Engineer: The target is an archaeal PadR N-terminal domain-containing transcription regulator: MAYERLVEKITRENLWLYVMRLLMDRPMYAYEIRERISEEFGFEPATITVYVVLYAMEREGLLSSFKEESAGKKVARRYYRPTEKGIETFRRGVDLLKETARRLSPPG

The starting nanobody, numbered sequentially along its chain: QVQLQESGGGLVQAGGSLTLSCAVSGLTSSVFAYGWFRQAPGKEREFVAAIFQGDGATYYTDSVKGRFTISRDNAKNTVFLQMNSLKPEDTAVYYCAAIYLIRTGGGLDFKLKFYWGQGTQVTVSS

The predicted pose of the binder on its target:
């Protein structure tokens, strides 16, 4: 129970970390992000959860998005990319995780 | 607390169109997004479309992009799903959902809470 709860907290309940890490490589759209999280990080978020997290991240200024429209196609995909604030916030998050692990490590 | 009631389902031939409606009542001010989901017999409920309360942004599962449109009439508290170019594979019970965020910590530390309607059957004949 305790371990499984920790896993939930650092994966599904803080999905934004994994989203940001992927988008630092290149812009992606939501379905692609979901697939890449499964492949790269070994857990499968629900599709709707990815959409909600992307929306919330954009509202907090961590991401920006754009649509790509093509001639002959009426529906464009929404692509996301990090902002400067997003990159800074991500680095602070990773630093927190590194420091927490360091401080919890036994002496020796 | 929030209540959702779907309508507009029915039998339609392949290639046809159908509009689903979802009447929403109760406490709606904190709804984060509305969605449509569907469940075919023997299958899990799957995401179809969502519309976000903040800026009205919309998202669709790949199999319905270009054919389905989610929209909302704020004055009437009604969510719609316009379904065009229907295929037999679209046959399912369609559910409307209100989606809330439950914060489990600061910032982006949250879980989703769903409230569901009763569903409306859509059947697409070949």
């Amino acid at each position: 129970m305790a371990y499984e709860r920790l896993v939930e907290k650092i994966t599904r309940e803080n999905l934004w970390l994994y989203v940001m890490r992927l988008l630092m490589d290149r812009p992606m759209y939501a379905y692609e992000i979901r697939e890449r999280i499964s492949e790269e990080f070994g857990f499968e978020p629900a599709t709707i959860t990815v959409y909600v997290v992307l929306y919330a991240m954009e509202r907090e200024g961590l991401l920006s998005s754009f649509k790509e429209e093509s001639a002959g196609k009426k529906v464009a995909r929404r692509y996301y990319r990090p902002t400067e604030k997003g990159i800074e916030t991500f680095r602070r998050g990773v630093d927190l995780l590194k420091e927490t692990a360091r401080r919890l490590s036994p002496p020796g | 607390q929030v209540q959702l009631q779907e309508s507009g389902g029915g039998l339609v031939q392949a290639g046809g169109s159908l509009t689903l409606s979802c009447a929403v009542s109760g406490l709606t001010s904190s709804v984060f997004a509305y969605g449509w989901f569907r469940q075919a017999p023997g299958k899990e409920r799957e995401f179809v479309a969502a519309i976000f309360q903040g800026d009205g942004a919309t998202y669709y599962t790949d199999s319905v992009k270009g054919r389905f449109t989610i929209s909302r009439d704020n004055a009437k508290n009604t969510v719609f799903l316009q379904m065009n170019s229907l295929k037999p594979e679209d046959t399912a019970v369609y559910y409307c959902a209100a989606i809330y965020l439950i914060r489990t910590g600061g910032g982006l530390d949250f879980k989703l809470k769903f409230y569901w309607g009763q569903g409306t059957q859509v059947t697409v004949s070949s």

Analyst: All the structures and binding outcomes here come from computation, and none is a measurement.

Engineer: What does Y59E do in the binder's CDR2?

Analyst: The modelled interaction is about unchanged. Like the tyrosine, the glutamate rests against target Y51, and it adds a salt bridge to target R78. The new charge pair may only offset the loss of the ring. The starting design remains the incumbent, the best so far.

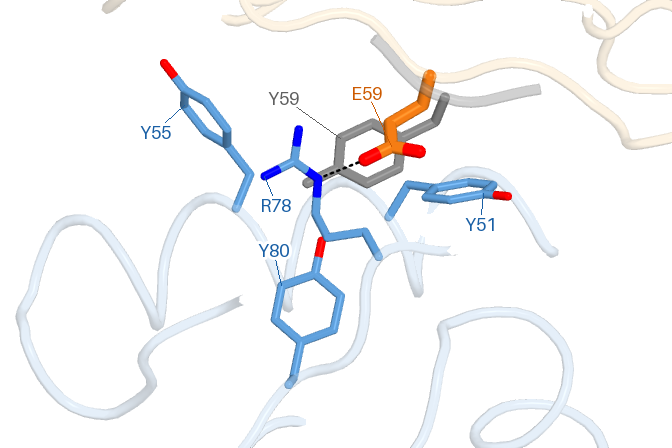
Y59E near target Y51, Y55, R78 and Y80, with the old side chain gray, the new one orange and target residues blue. In every panel, a dashed line is a polar contact in that particular model; a bond that most other predictions lack is treated as absent in the text.

Engineer: And D109S+F114Y, both in CDR3?

Analyst: The pair is predicted to bind better and becomes the incumbent. The aspartate only grazed target E13 and N14, whereas the serine hydrogen-bonds to N14. Removing an acid beside E13 may also help. Binder Y114 lies against target I48 as the phenylalanine did, though binder F37 loses I48 and binder F110 loses target A56. Neither swap can be credited alone.

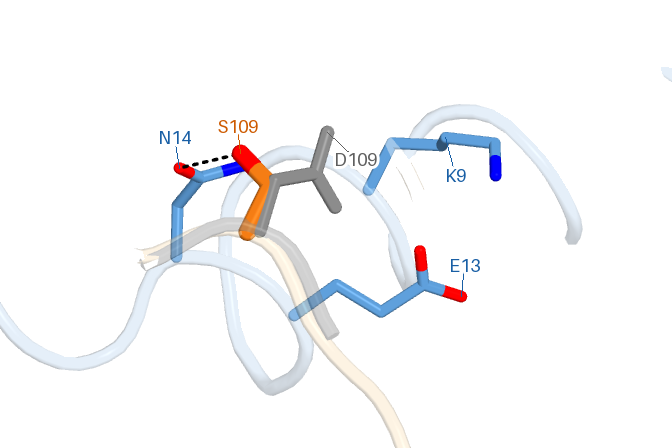
D109S beside target K9, E13 and N14.

Engineer: What about T104R+L108G in the same loop?

Analyst: The modelled interaction gets weaker, so the incumbent stays. The threonine's hydrogen bond to target E13 disappears, and the arginine sits near the like charge of target K9. The leucine covered target W16, A56, M57 and E60, while glycine merely brushes W16. Binder R103 gains a salt bridge to target E60 and binder G107 a backbone hydrogen bond to W16, apparently too little compensation.

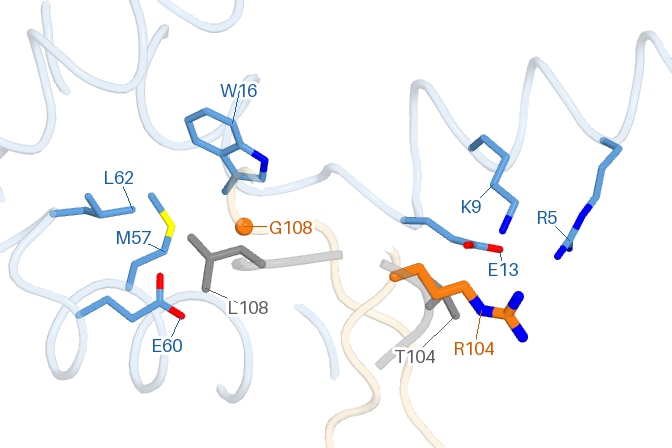
L108G and T104R with target R5, K9, E13, W16, M57, E60 and L62.

Engineer: How does F52G+G107N+L108I fare?

Analyst: It is predicted to bind worse and is dropped. In CDR3, the asparagine hydrogen-bonds to target E60, and the isoleucine keeps the leucine's contacts except E60. In CDR2, however, glycine gives up the ring that lay against target Y51, V52 and Y55. That lost hydrophobic cover is a likely cost, though the round doesn't isolate it.

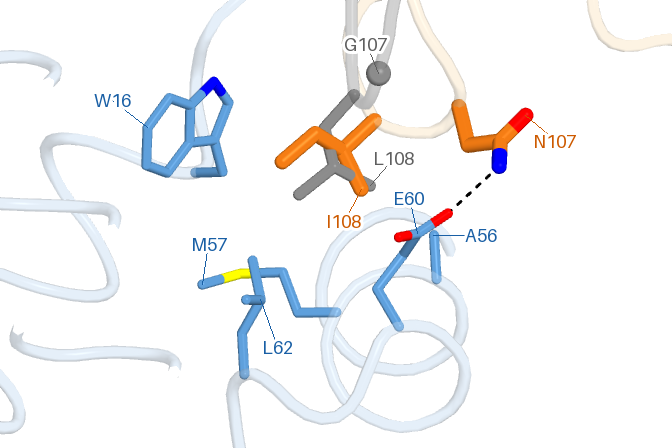
L108I and G107N with target W16, A56, M57, E60 and L62.

Engineer: Suppose Y59E goes onto the incumbent that carries D109S+F114Y?

Analyst: Here it is predicted to be helpful, and it is kept. The glutamate again touches target Y51 and pairs with target R78. This time binder F37 also regains target I48, while binder D55 gains a hydrogen bond to target Y55 and binder A57 settles against that ring. The swap's value seems to depend on how the rest of the binder sits.

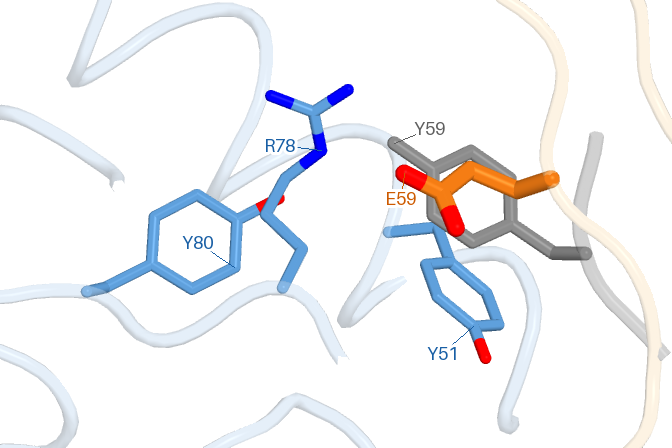
Y59E with target Y51, R78 and Y80.

Engineer: What happens with F52W+D55T in CDR2?

Analyst: The variant is predicted to bind far worse and is set aside. Tryptophan reaches target Y51, V52 and Y55, as phenylalanine did. Threonine still hydrogen-bonds to target Y55, but the aspartate's backbone hydrogen bond is gone, and binder A57 leaves that tyrosine. The bulkier ring or branched threonine may unsettle the loop, although these modest contact changes don't fully explain so large a drop.

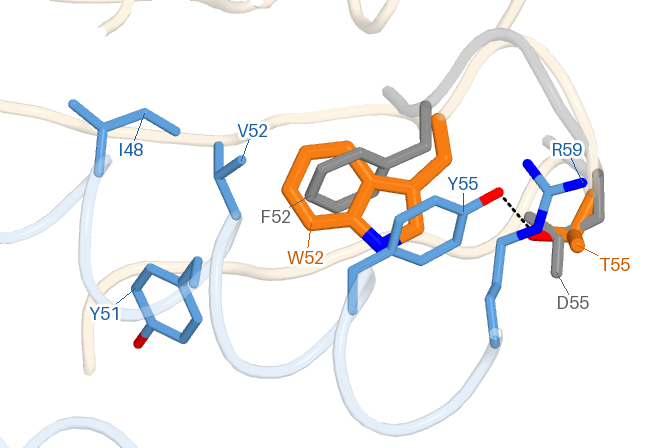
F52W and D55T with target I48, Y51, V52, Y55 and R59.

Engineer: And L108F+S109L in CDR3?

Analyst: They are predicted to be harmful, leaving the incumbent in place. Phenylalanine keeps only target W16 from the leucine's patch, perhaps because a flat, rigid ring fits it poorly. Leucine at binder position 109 cannot make the serine's hydrogen bond to target N14, and binder T104 lets go of target E13.

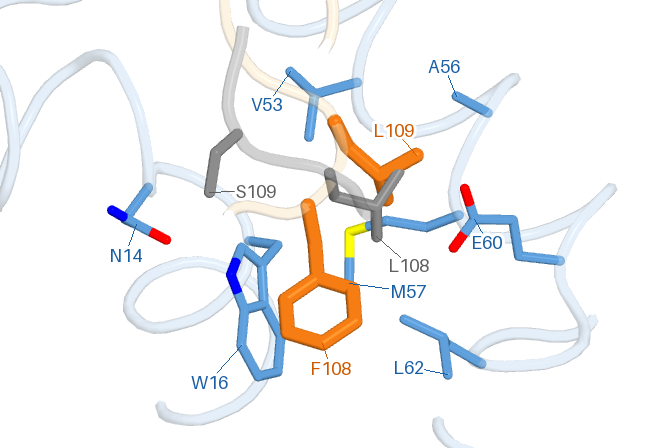
L108F and S109L with target N14, W16, V53, A56, M57, E60 and L62.

Engineer: What comes of F32S+F52M?

Analyst: The modelled interaction gets much weaker, and neither swap is kept. In CDR1, the small polar serine abandons the ring's contacts with target V52 and Y55. Methionine retains the partners of binder F52, yet binder L108 loses target A56 and M57, and binder F110 loses target V52. The two replaced rings may help seat CDR3 as well.

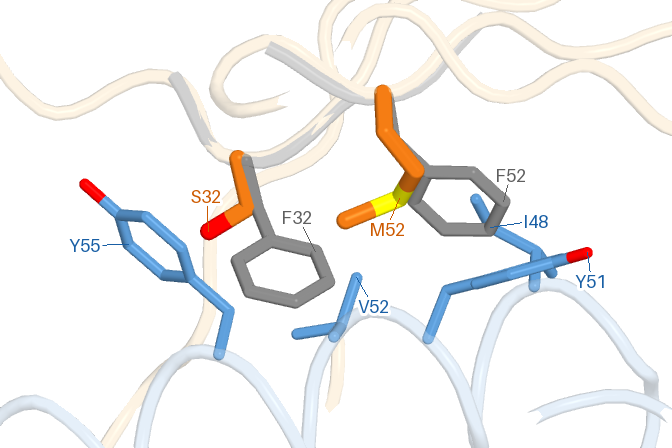
F52M and F32S with target I48, Y51, V52 and Y55, the old binder laid onto the new pose.

Engineer: What about Y100L alone, in CDR3?

Analyst: It is predicted to bind better and joins the incumbent. Neither side chain has a lasting contact with the target, so the contacts don't explain the gain. An effect on the loop's own shape is possible.

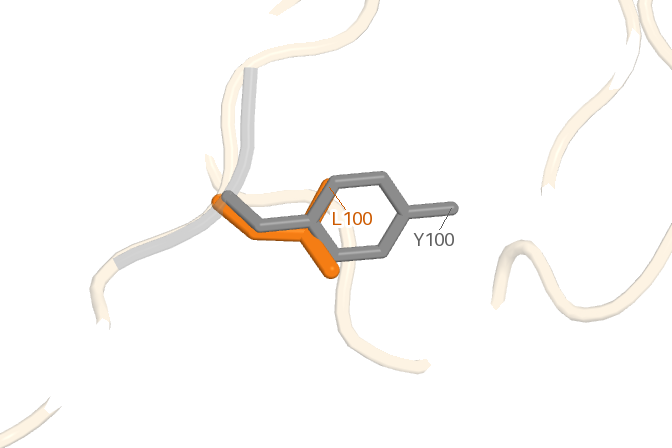
Y100L, with no target residue close enough to be drawn.

Engineer: And K111R, further along CDR3?

Analyst: That swap is predicted to be harmless, with no clear gain, so the incumbent keeps its lysine. Both side chains are positive, and both only skim target E13.

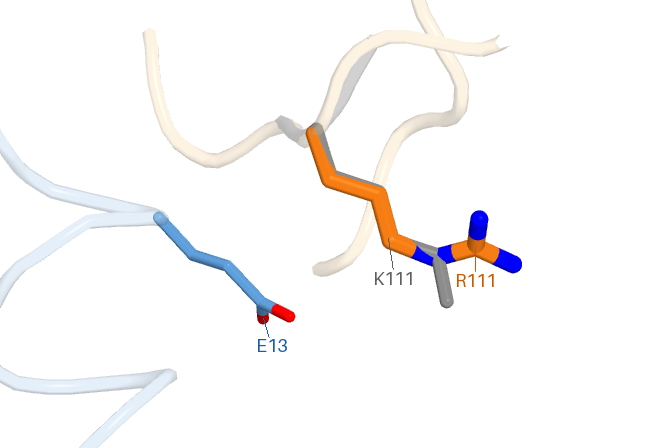
K111R beside target E13.

Engineer: How does I99V do, near the base of CDR3?

Analyst: The modelled interaction weakens, and the isoleucine stays. It rests on target I48, whereas valine, one carbon smaller, has no steady contact. This hydrophobic spot appears to need the extra reach.

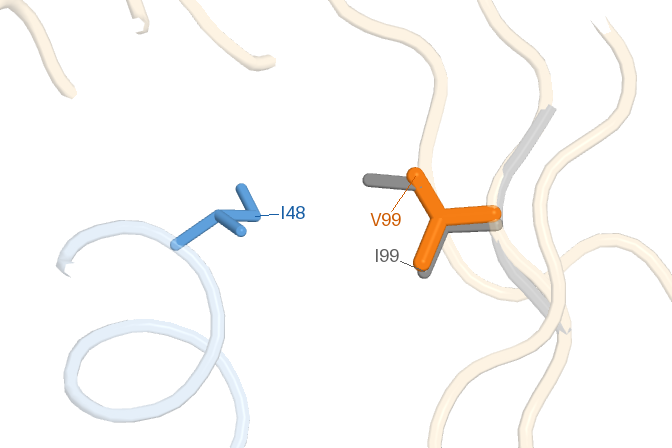
I99V beside target I48.

Engineer: What about A50G in CDR2?

Analyst: It is predicted to be harmful and is discarded. Alanine touches target I48 only lightly, and glycine loses even that. The methyl group may fill a small gap or steady the binder's backbone, which glycine leaves more flexible.

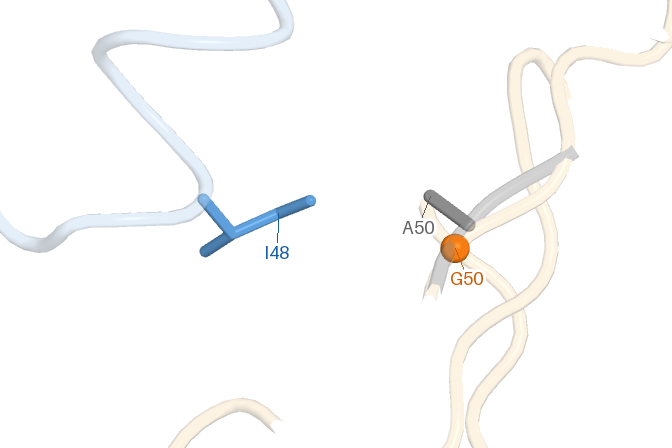
A50G beside target I48.

Engineer: What does F52M+G54N+F110R give?

Analyst: A design predicted to bind much worse, so the incumbent stands. In CDR3, arginine keeps the backbone hydrogen bond to target E13 and adds a salt bridge to target E60, but surrenders the ring's packing on target V52 and V53. Methionine also loses target V52, and asparagine only grazes target R59. The salt bridges from binder D55 to target R59 and binder E59 to target R78 vanish too. One new charge pair seems a poor trade for all that.

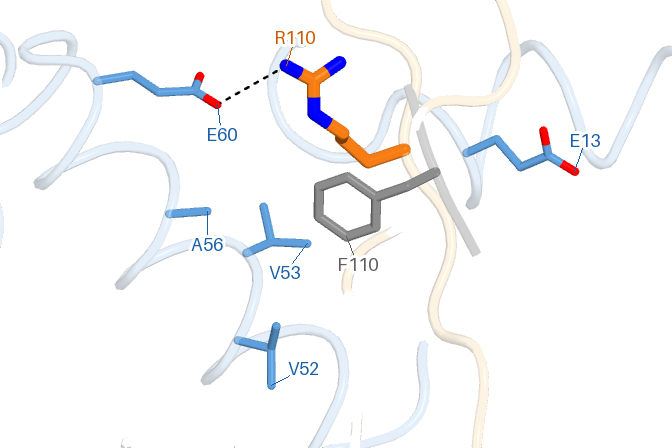
F110R with target E13, V52, V53, A56 and E60.

Engineer: And F52I+D55M+G107N?

Analyst: This combination is predicted to bind far worse and is dropped. No reliable pose emerges, so I can't describe new contacts. It removes the ring that met target Y51, V52 and Y55, along with the aspartate that hydrogen-bonded to Y55 and paired with target R59. Either loss could matter, while the original G107 had no steady contact to lose.

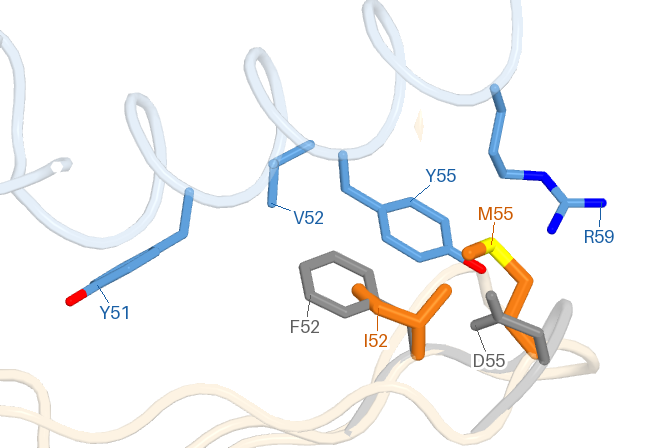
D55M and F52I with target Y51, V52, Y55 and R59, the variant laid onto the earlier design's pose.

Engineer: How about G54A+G107P+K111R?

Analyst: The modelled interaction gets stronger, making this the incumbent. Proline now leans on target E60, and arginine packs against target E13. Alanine, like the glycine, just brushes target Y55 and R59, while binder D55 loses its backbone hydrogen bond to Y55. Replacing glycines may stiffen both loops usefully. K111R alone made no clear difference, which suggests that at least one glycine swap contributes.

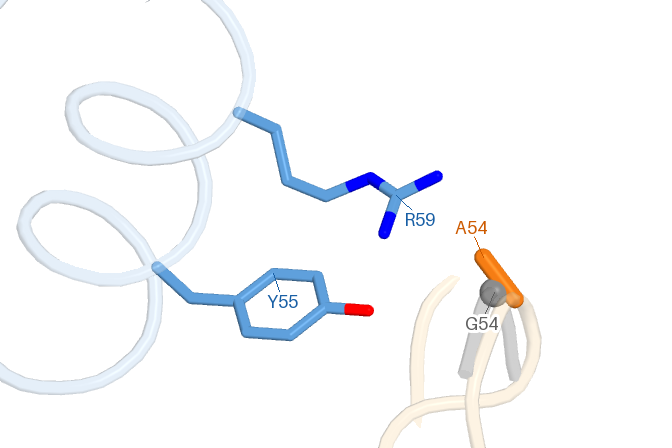
G54A beside target Y55 and R59.

Engineer: What does F52Y+S109Y+Y114F do?

Analyst: It is predicted to be very harmful, and the incumbent holds. The pose is too uncertain to read. Previously, binder F52 lay against target V52 and Y55, binder S109 hydrogen-bonded to target N14, and binder Y114 met target I48. Phenylalanine at 114 also reached I48 in the starting design, so the new tyrosines are likelier culprits, one adding a hydroxyl at a hydrophobic contact and the other much more bulk.

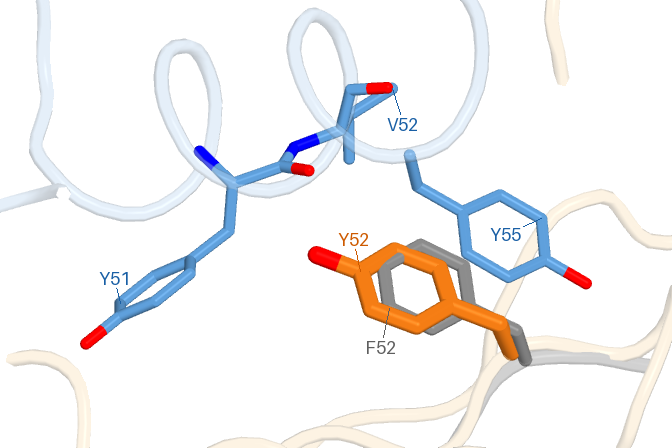
F52Y with target Y51, V52 and Y55, the variant laid onto the earlier design's pose.

Engineer: And F52Y+A57Y+S109G?

Analyst: That variant is predicted to bind worse and isn't kept. The pose shifts, moving binder position 52 from target V52 and Y55 to T47, I48 and Y51. Binder position 57 leaves target Y55 for Y31, T47 and Y51, and glycine loses the hydrogen bond to target N14. Framework residues F37 and F47 both come off target I48. The larger CDR2 side chains may not fit the original arrangement.

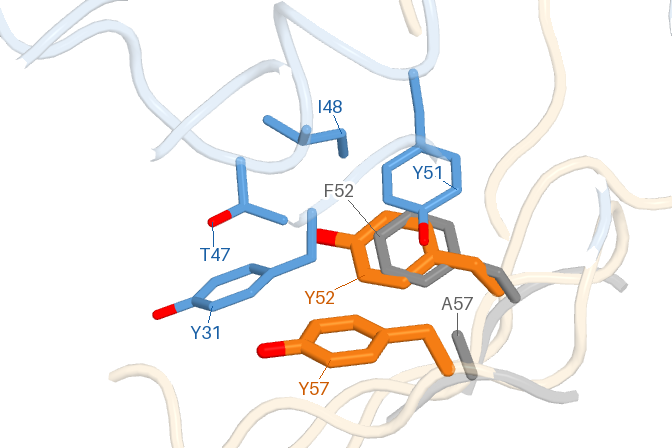
F52Y and A57Y with target Y31, T47, I48 and Y51, the old binder laid onto the new pose.

Engineer: Which design comes out best overall?

Analyst: The one carrying G54A+Y59E+Y100L+G107P+D109S+K111R+F114Y. It is predicted to bind far better than the start, with a confidently modelled interface: QVQLQESGGGLVQAGGSLTLSCAVSGLTSSVFAYGWFRQAPGKEREFVAAIFQADGATEYTDSVKGRFTISRDNAKNTVFLQMNSLKPEDTAVYYCAAILLIRTGGPLSFRLKYYWGQGTQVTVSS

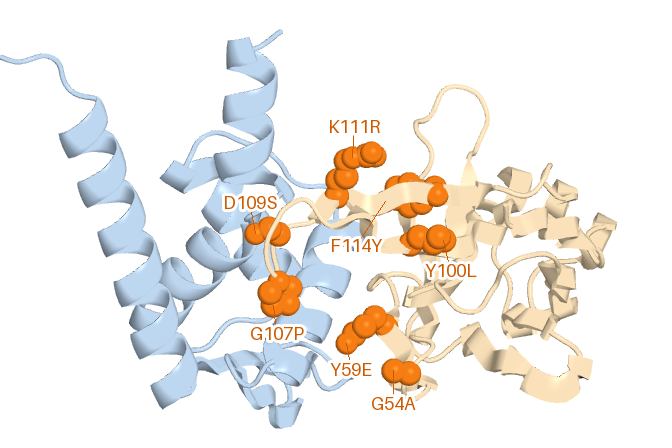
The final complex, with the target pale blue, the binder pale orange and side chains that differ from the start as orange spheres.

Engineer: So what does this target want from a binder?

Analyst: The predictions favor close-fitting hydrophobic cover over the target's helical face at I48, Y51, V52 and Y55. Binder F32, F52 and F110 meet around target V52, while binder F37, F47, I99 and Y114 surround target I48. Leucine at binder position 108 suits the patch around target W16, A56 and M57.

Around that core, they favor matched polar partners: binder D55 for target Y55 and R59, binder E59 for target R78, binder T104 for target E13, and a small hydrogen-bonding serine at binder position 109 for target N14. Binder L100 is favored too, as are A54, P107 and R111 as a group.

They disfavor trimming binder I99 or A50, and giving up hydrophobic packing for a new charge pair. Every variant replacing binder F52 or L108 is predicted to bind worse, though each carries other swaps, so the models favor keeping both without showing how much either contributes alone.